Scientist: A phenylalanine in a loop near the C-terminus stands out in this largely helical site on DNA primase from Nostocales.

The target sequence is: MLERAEGLLLRIYLHCPEQREAILNALEERDLQFSLSHHRFLWQKIIELTIEQIDLISNLQDRYLELAEDLNLVSHLFHLNEKSKKDIMRTPQVVQAAIACMERVMREKRYRHFLELWQETDPEAEPERWQSYYQAFYTEKLQLQELDRQRQFSITDLV

The starting minibinder, 65 residues long, is: SLFNGFSNEELVDAALVVMEAIKYGYINEEQIEFLKDFFEDVRNGEIVLTEEQAEEILEALEELQ

How do they meet?

Colleague: That residue is target Phe153, contacted by binder Ile22, Ile27, Ile32 and Leu64. The binder's first helix lies against target Arg4, Ala97 and Cys101, while its second reaches Arg90, Val94 and Leu158. All structures and binding outcomes here are computer predictions, not measurements.

Scientist: With that design as the reference, what does F3G/F6Y/E20Q/Y24W do?

Colleague: It is predicted to be neutral, so the reference stays. In helix 1, Gln20 and Trp24 keep their predecessors' packing against target Met1, Cys101 and Arg104. The binder's N-terminal loop gives up its contacts at positions 3 and 6, and its Asp37 loses a salt bridge to target Arg90, apparently at no net cost.

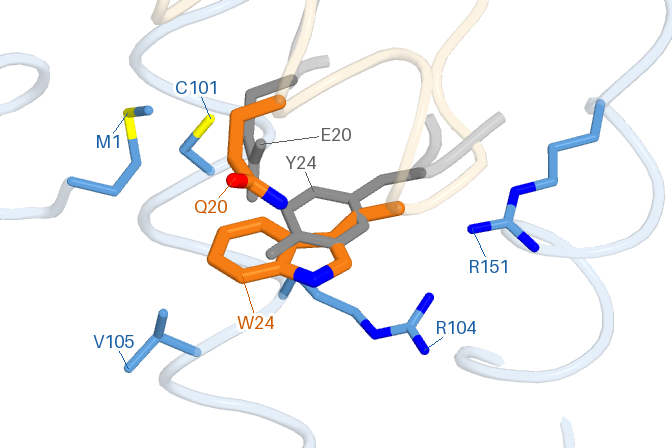
Y24W and E20Q near target Met1, Cys101 and Arg104, with old side chains gray, new ones orange and target residues blue. The close-ups each come from a single predicted structure, whose polar contacts are dashed; the text counts only contacts that most of the models share.

Scientist: What about A14M/E30R?

Colleague: It is expected to hurt. Binder Ala14, in helix 1, grazes target Leu8 and Val94, and Glu30, in helix 2, rests against target Gln93. The variant cannot be placed reliably. Methionine may be too large for the space, but either mutation could be responsible.

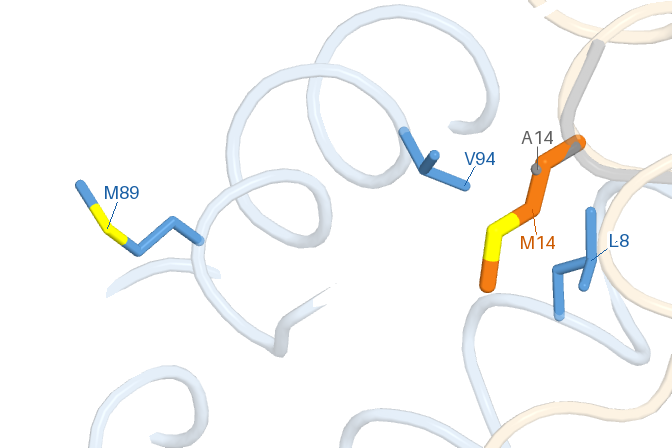
A14M with target Leu8, Met89 and Val94.

Scientist: And E10D/K23R/N28E/L64I?

Colleague: Predicted affinity increases, and all four mutations enter the reference. In helix 1, Asp10 keeps the salt bridge to target Arg11, and Arg23 keeps the backbone hydrogen bond to target Arg151. Loop residue 28 loses its hydrogen bond to target Gln96, while Ile64 in helix 3 holds target Phe153 but leaves Ile155. Elsewhere, binder Phe6, Tyr24 and Tyr26 gain contacts with target Cys16, Arg104 and Ala97, respectively. The fit may improve indirectly, with no single mutation identifiable as the cause.

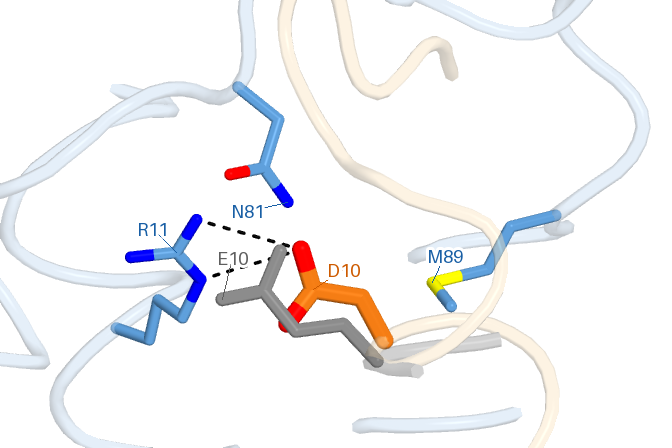
E10D with target Arg11, Asn81 and Met89.

Scientist: How does I22S/E30S/Q31Y/K36D compare?

Colleague: Predicted affinity is about unchanged, and the reference stands. Binder Ser22 and Ser30 still meet target Phe153 and Gln93, and position 36 stays peripheral. In helix 2, Tyr31 trades a hydrogen bond to the backbone of target Gln93 for one to that of Ala97, and packs against both. Some contacts disappear elsewhere, so gains and losses may cancel.

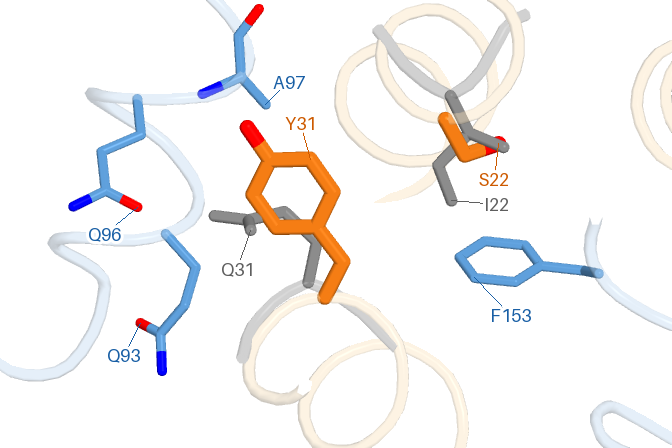
Q31Y and I22S with target Gln93, Gln96, Ala97 and Phe153.

Scientist: What happens with I22H/E30F?

Colleague: This variant is less likely to bind, by the model. The replaced residues lie against target Phe153 and Gln93, and no dependable arrangement emerges for the new ones. Since serines appear tolerated at both positions, a rigid ring may fit poorly at one or both.

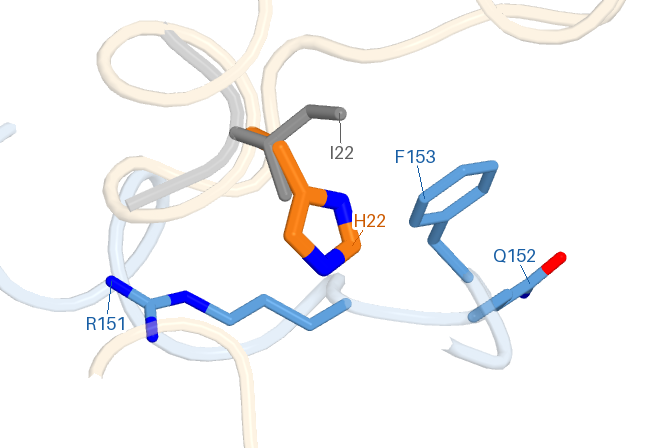
I22H with target Arg151, Gln152 and Phe153.

Scientist: And S1E/Y24H/Y26W/K36E?

Colleague: It is predicted to be harmless, but is not kept. The binder shifts, and its His24 leaves target Cys101 and Arg104. Its loop residue Trp26 now covers both and hydrogen-bonds to target Asp148, so the larger ring may compensate. Binder Glu36 settles against target Leu158, while Glu1 has no lasting contact.

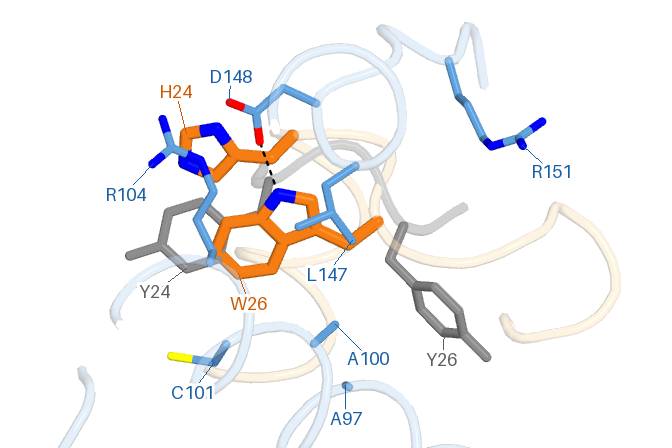
Y26W and Y24H with target Ala100, Cys101, Arg104, Leu147 and Asp148.

Scientist: What does Y24H/E56R do?

Colleague: The pair is predicted to be neutral, leaving the reference in place. Here binder His24 preserves tyrosine's contacts with target Cys101 and Arg104. In helix 3, Arg56 replaces a salt bridge to target Arg4 with a nearby like charge. That would usually be unfavorable, which suggests this particular bridge contributes little.

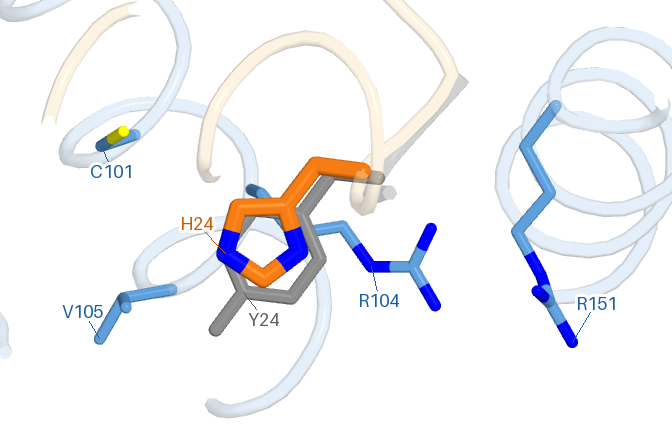
Y24H with target Cys101, Arg104, Val105 and Arg151.

Scientist: How about L35D alone?

Colleague: Predicted affinity decreases sharply. Leu35, in helix 2, packs against target Leu158, and with aspartate there the binding mode becomes uncertain. The likely cost is losing hydrophobic contact while putting a charge, which prefers water, beside a nonpolar side chain.

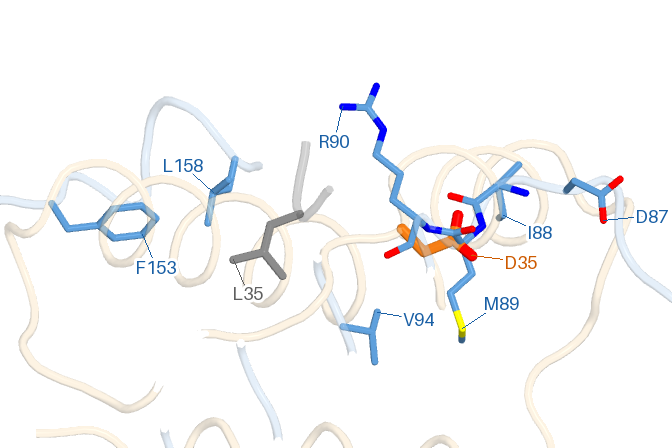
L35D laid onto the earlier design's pose, with target Val94, Phe153 and Leu158.

Scientist: And G25L?

Colleague: It is predicted to be deleterious. Gly25, in the loop after helix 1, only brushes target Leu147. Leucine reaches target Ala100, but binder Val18 and Tyr26 lose target Ala97, and the backbone hydrogen bond from binder Tyr24 to target Arg104 goes too. Glycine may permit a turn that positions its neighbors.

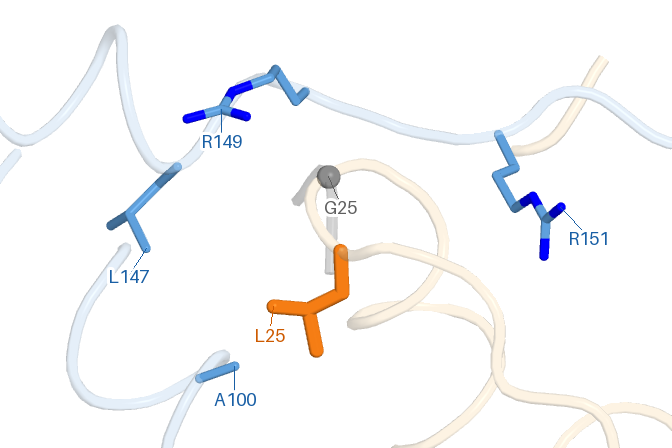
G25L with target Ala100, Leu147, Arg149 and Arg151.

Scientist: What is the prediction for V17Y?

Colleague: It is expected to hurt badly. Val17, in helix 1, nestles against target Arg4, Ala5, Ala97 and Ala98, whereas the variant has no trustworthy placement. Those small alanines probably let the helices approach so closely that a tyrosine ring cannot fit.

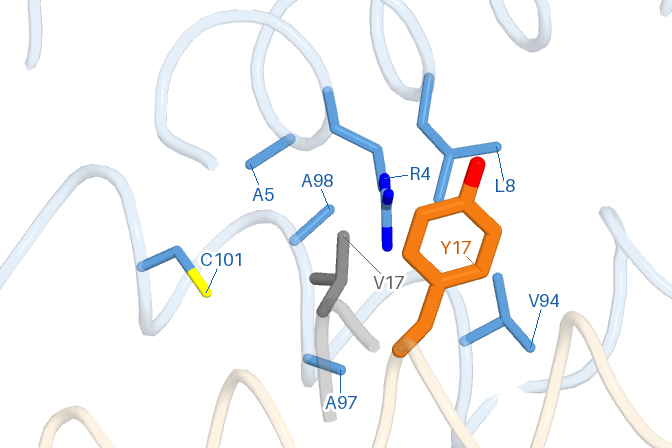
V17Y with target Arg4, Ala5, Ala97 and Ala98.

Scientist: And for A14V/R23M/F39Y/E46K?

Colleague: This set is predicted to be harmful, and its new contacts cannot be read with confidence. In the reference, binder Ala14 meets target Met89 and Val94, Phe39 meets target Leu158, Arg23 makes a backbone hydrogen bond to target Arg151, and Glu46 has no stable partner. Crowding at position 14 would also fit the A14M result, though neither variant isolates it.

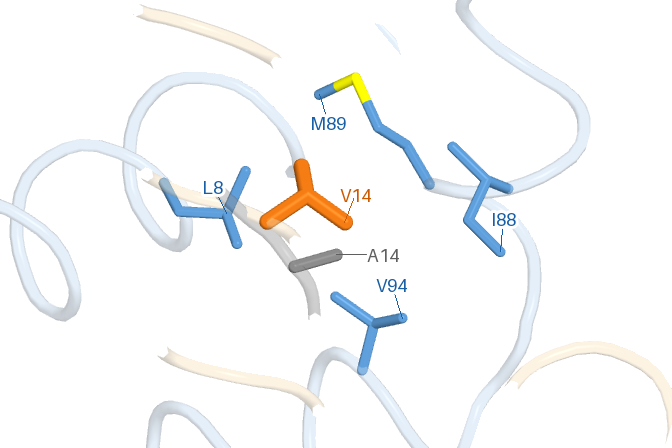
A14V with target Leu8, Ile88, Met89 and Val94.

Scientist: What about I64M?

Colleague: It is predicted to be harmless, and Ile64 stays. Methionine lies against target Phe153 as isoleucine does, so this end of helix 3 seems to accept different hydrophobic shapes.

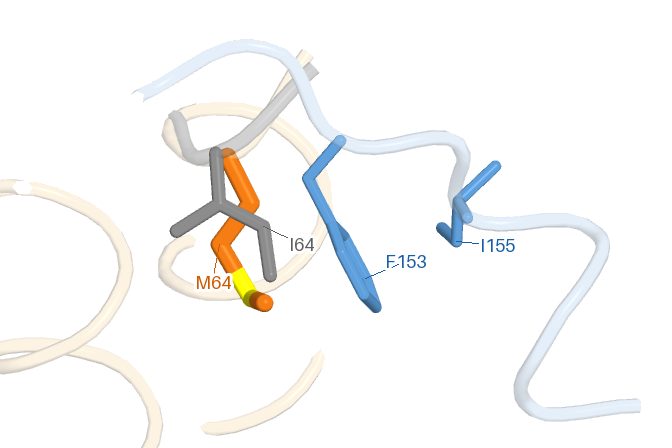
I64M with target Phe153 and Ile155.

Scientist: How does L2N/F3Q/S7Q/Y26R fare?

Colleague: Predicted affinity decreases. The binder shifts, and its mutated N-terminal residues let go of the target, including Asn81, Met89 and Thr91. Binder Arg26 keeps tyrosine's contact with target Ala100 and forms a salt bridge to Glu103, but also approaches the target's positive Arg30. Lost packing, repulsion or both may outweigh the new bridge.

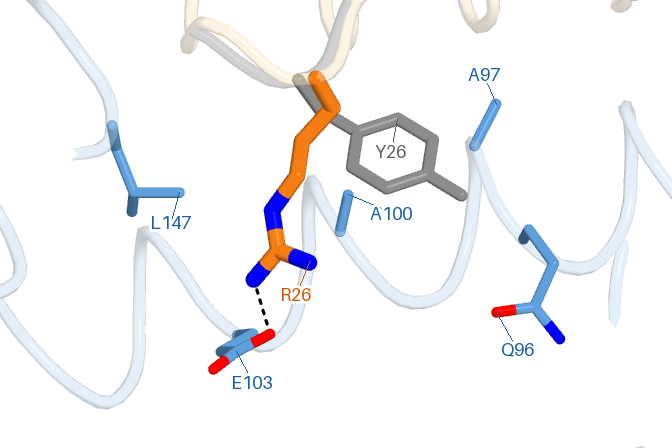
Y26R with target Ala100, Glu103 and Leu147.

Scientist: And Y24A/I32K?

Colleague: The pair is predicted to be beneficial and joins the reference. Binder Ala24 gives up target Cys101 but still packs against Arg104 and keeps the backbone hydrogen bond, which needs no ring. In helix 2, Lys32 retains target Phe153 and adds a salt bridge to Asp157, a natural use of lysine's hydrocarbon stem and charged tip. Binder Tyr26 also moves from target Gln96 and Ala97 to Glu103 and Leu147. Either mutation, or both, could supply the gain.

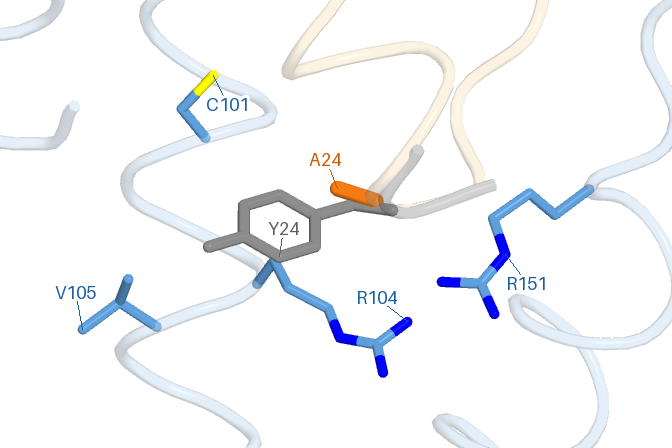
Y24A with target Cys101, Arg104, Val105 and Arg151.

Scientist: What does F3Y/N8F/D13S/Y26P do?

Colleague: It makes binding less likely, by the model. In helix 1, Ser13 still touches target Arg4 but cannot form aspartate's salt bridge. Binder Pro26 meets target Gln150 instead of Ala100, Glu103, Arg104 and Leu147, and neighboring binder Ile27 loses packing too. Both losses are plausible causes, while the new rings at positions 3 and 8 make little or no contact.

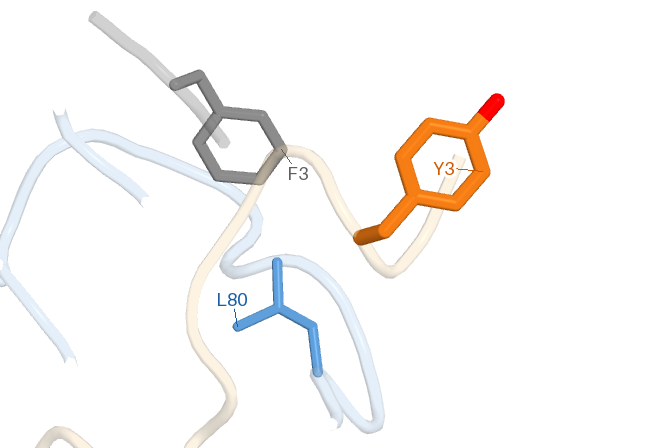
F3Y near target Leu80, with the old binder laid onto the new pose.

Scientist: And Q31F?

Colleague: It is expected to help and is carried forward. Gln31, in helix 2, hydrogen-bonds to target Gln96 and the backbone of Gln93. Phenylalanine instead packs against target Gln96 and Ala97, and binder Tyr26 gains a hydrogen bond to target Glu103. Covering this patch with a ring seems worth more than the polar contacts. The earlier Tyr31 variant shows no net gain, perhaps because of its hydroxyl or its accompanying mutations.

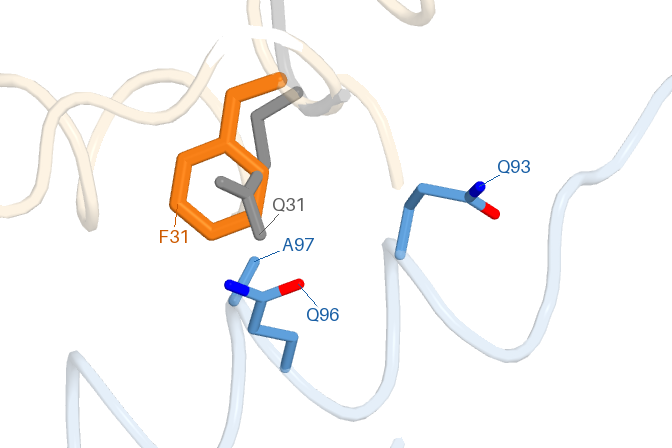
Q31F with target Gln93, Gln96 and Ala97.

Scientist: Which design is best overall?

Colleague: The one carrying E10D/K23R/Y24A/N28E/Q31F/I32K/L64I. Its predicted binding is far better than the starting design's, and its interface is modelled with confidence.

Its sequence is: SLFNGFSNEDLVDAALVVMEAIRAGYIEEEFKEFLKDFFEDVRNGEIVLTEEQAEEILEALEEIQ

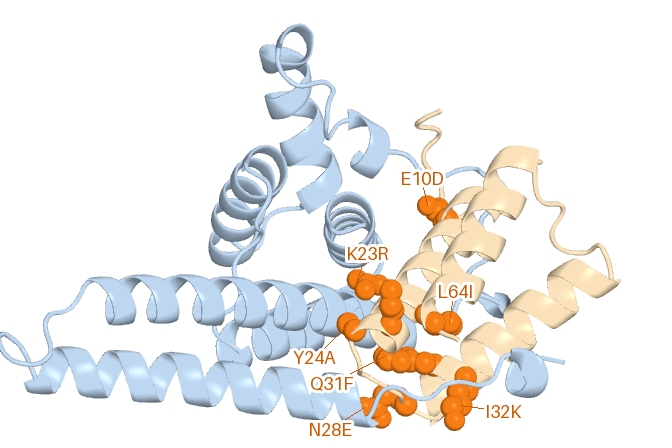
The whole final complex, with the target pale blue, the binder pale orange and side chains that differ from the start as orange spheres.

Scientist: So what does this target want from a binder?

Colleague: Most clearly, the predictions favor a compact hydrophobic residue at binder position 17 against target Ala5, Ala97 and Ala98, leucine at 35 against target Leu158, phenylalanine at 31 over target Gln96 and Ala97, and glycine at 25 in the loop.

Less certainly, because the mutations come in groups, they favor alanine at 14, an aromatic ring at 26 near target Ala100 and Leu147, and lysine at 32 spanning target Phe153 and Asp157. The best design also keeps acidic residues at 10 and 13 facing target Arg11 and Arg4. Position 24 accepts varied sizes, 64 accepts several hydrophobic residues, and the salt bridge from 56 appears dispensable.

Above all, the predictions argue against a bulky ring at 17 and a negative charge at 35. They also disfavor leucine at 25 and, more tentatively, larger residues at 14 or losing the aromatic ring at 26.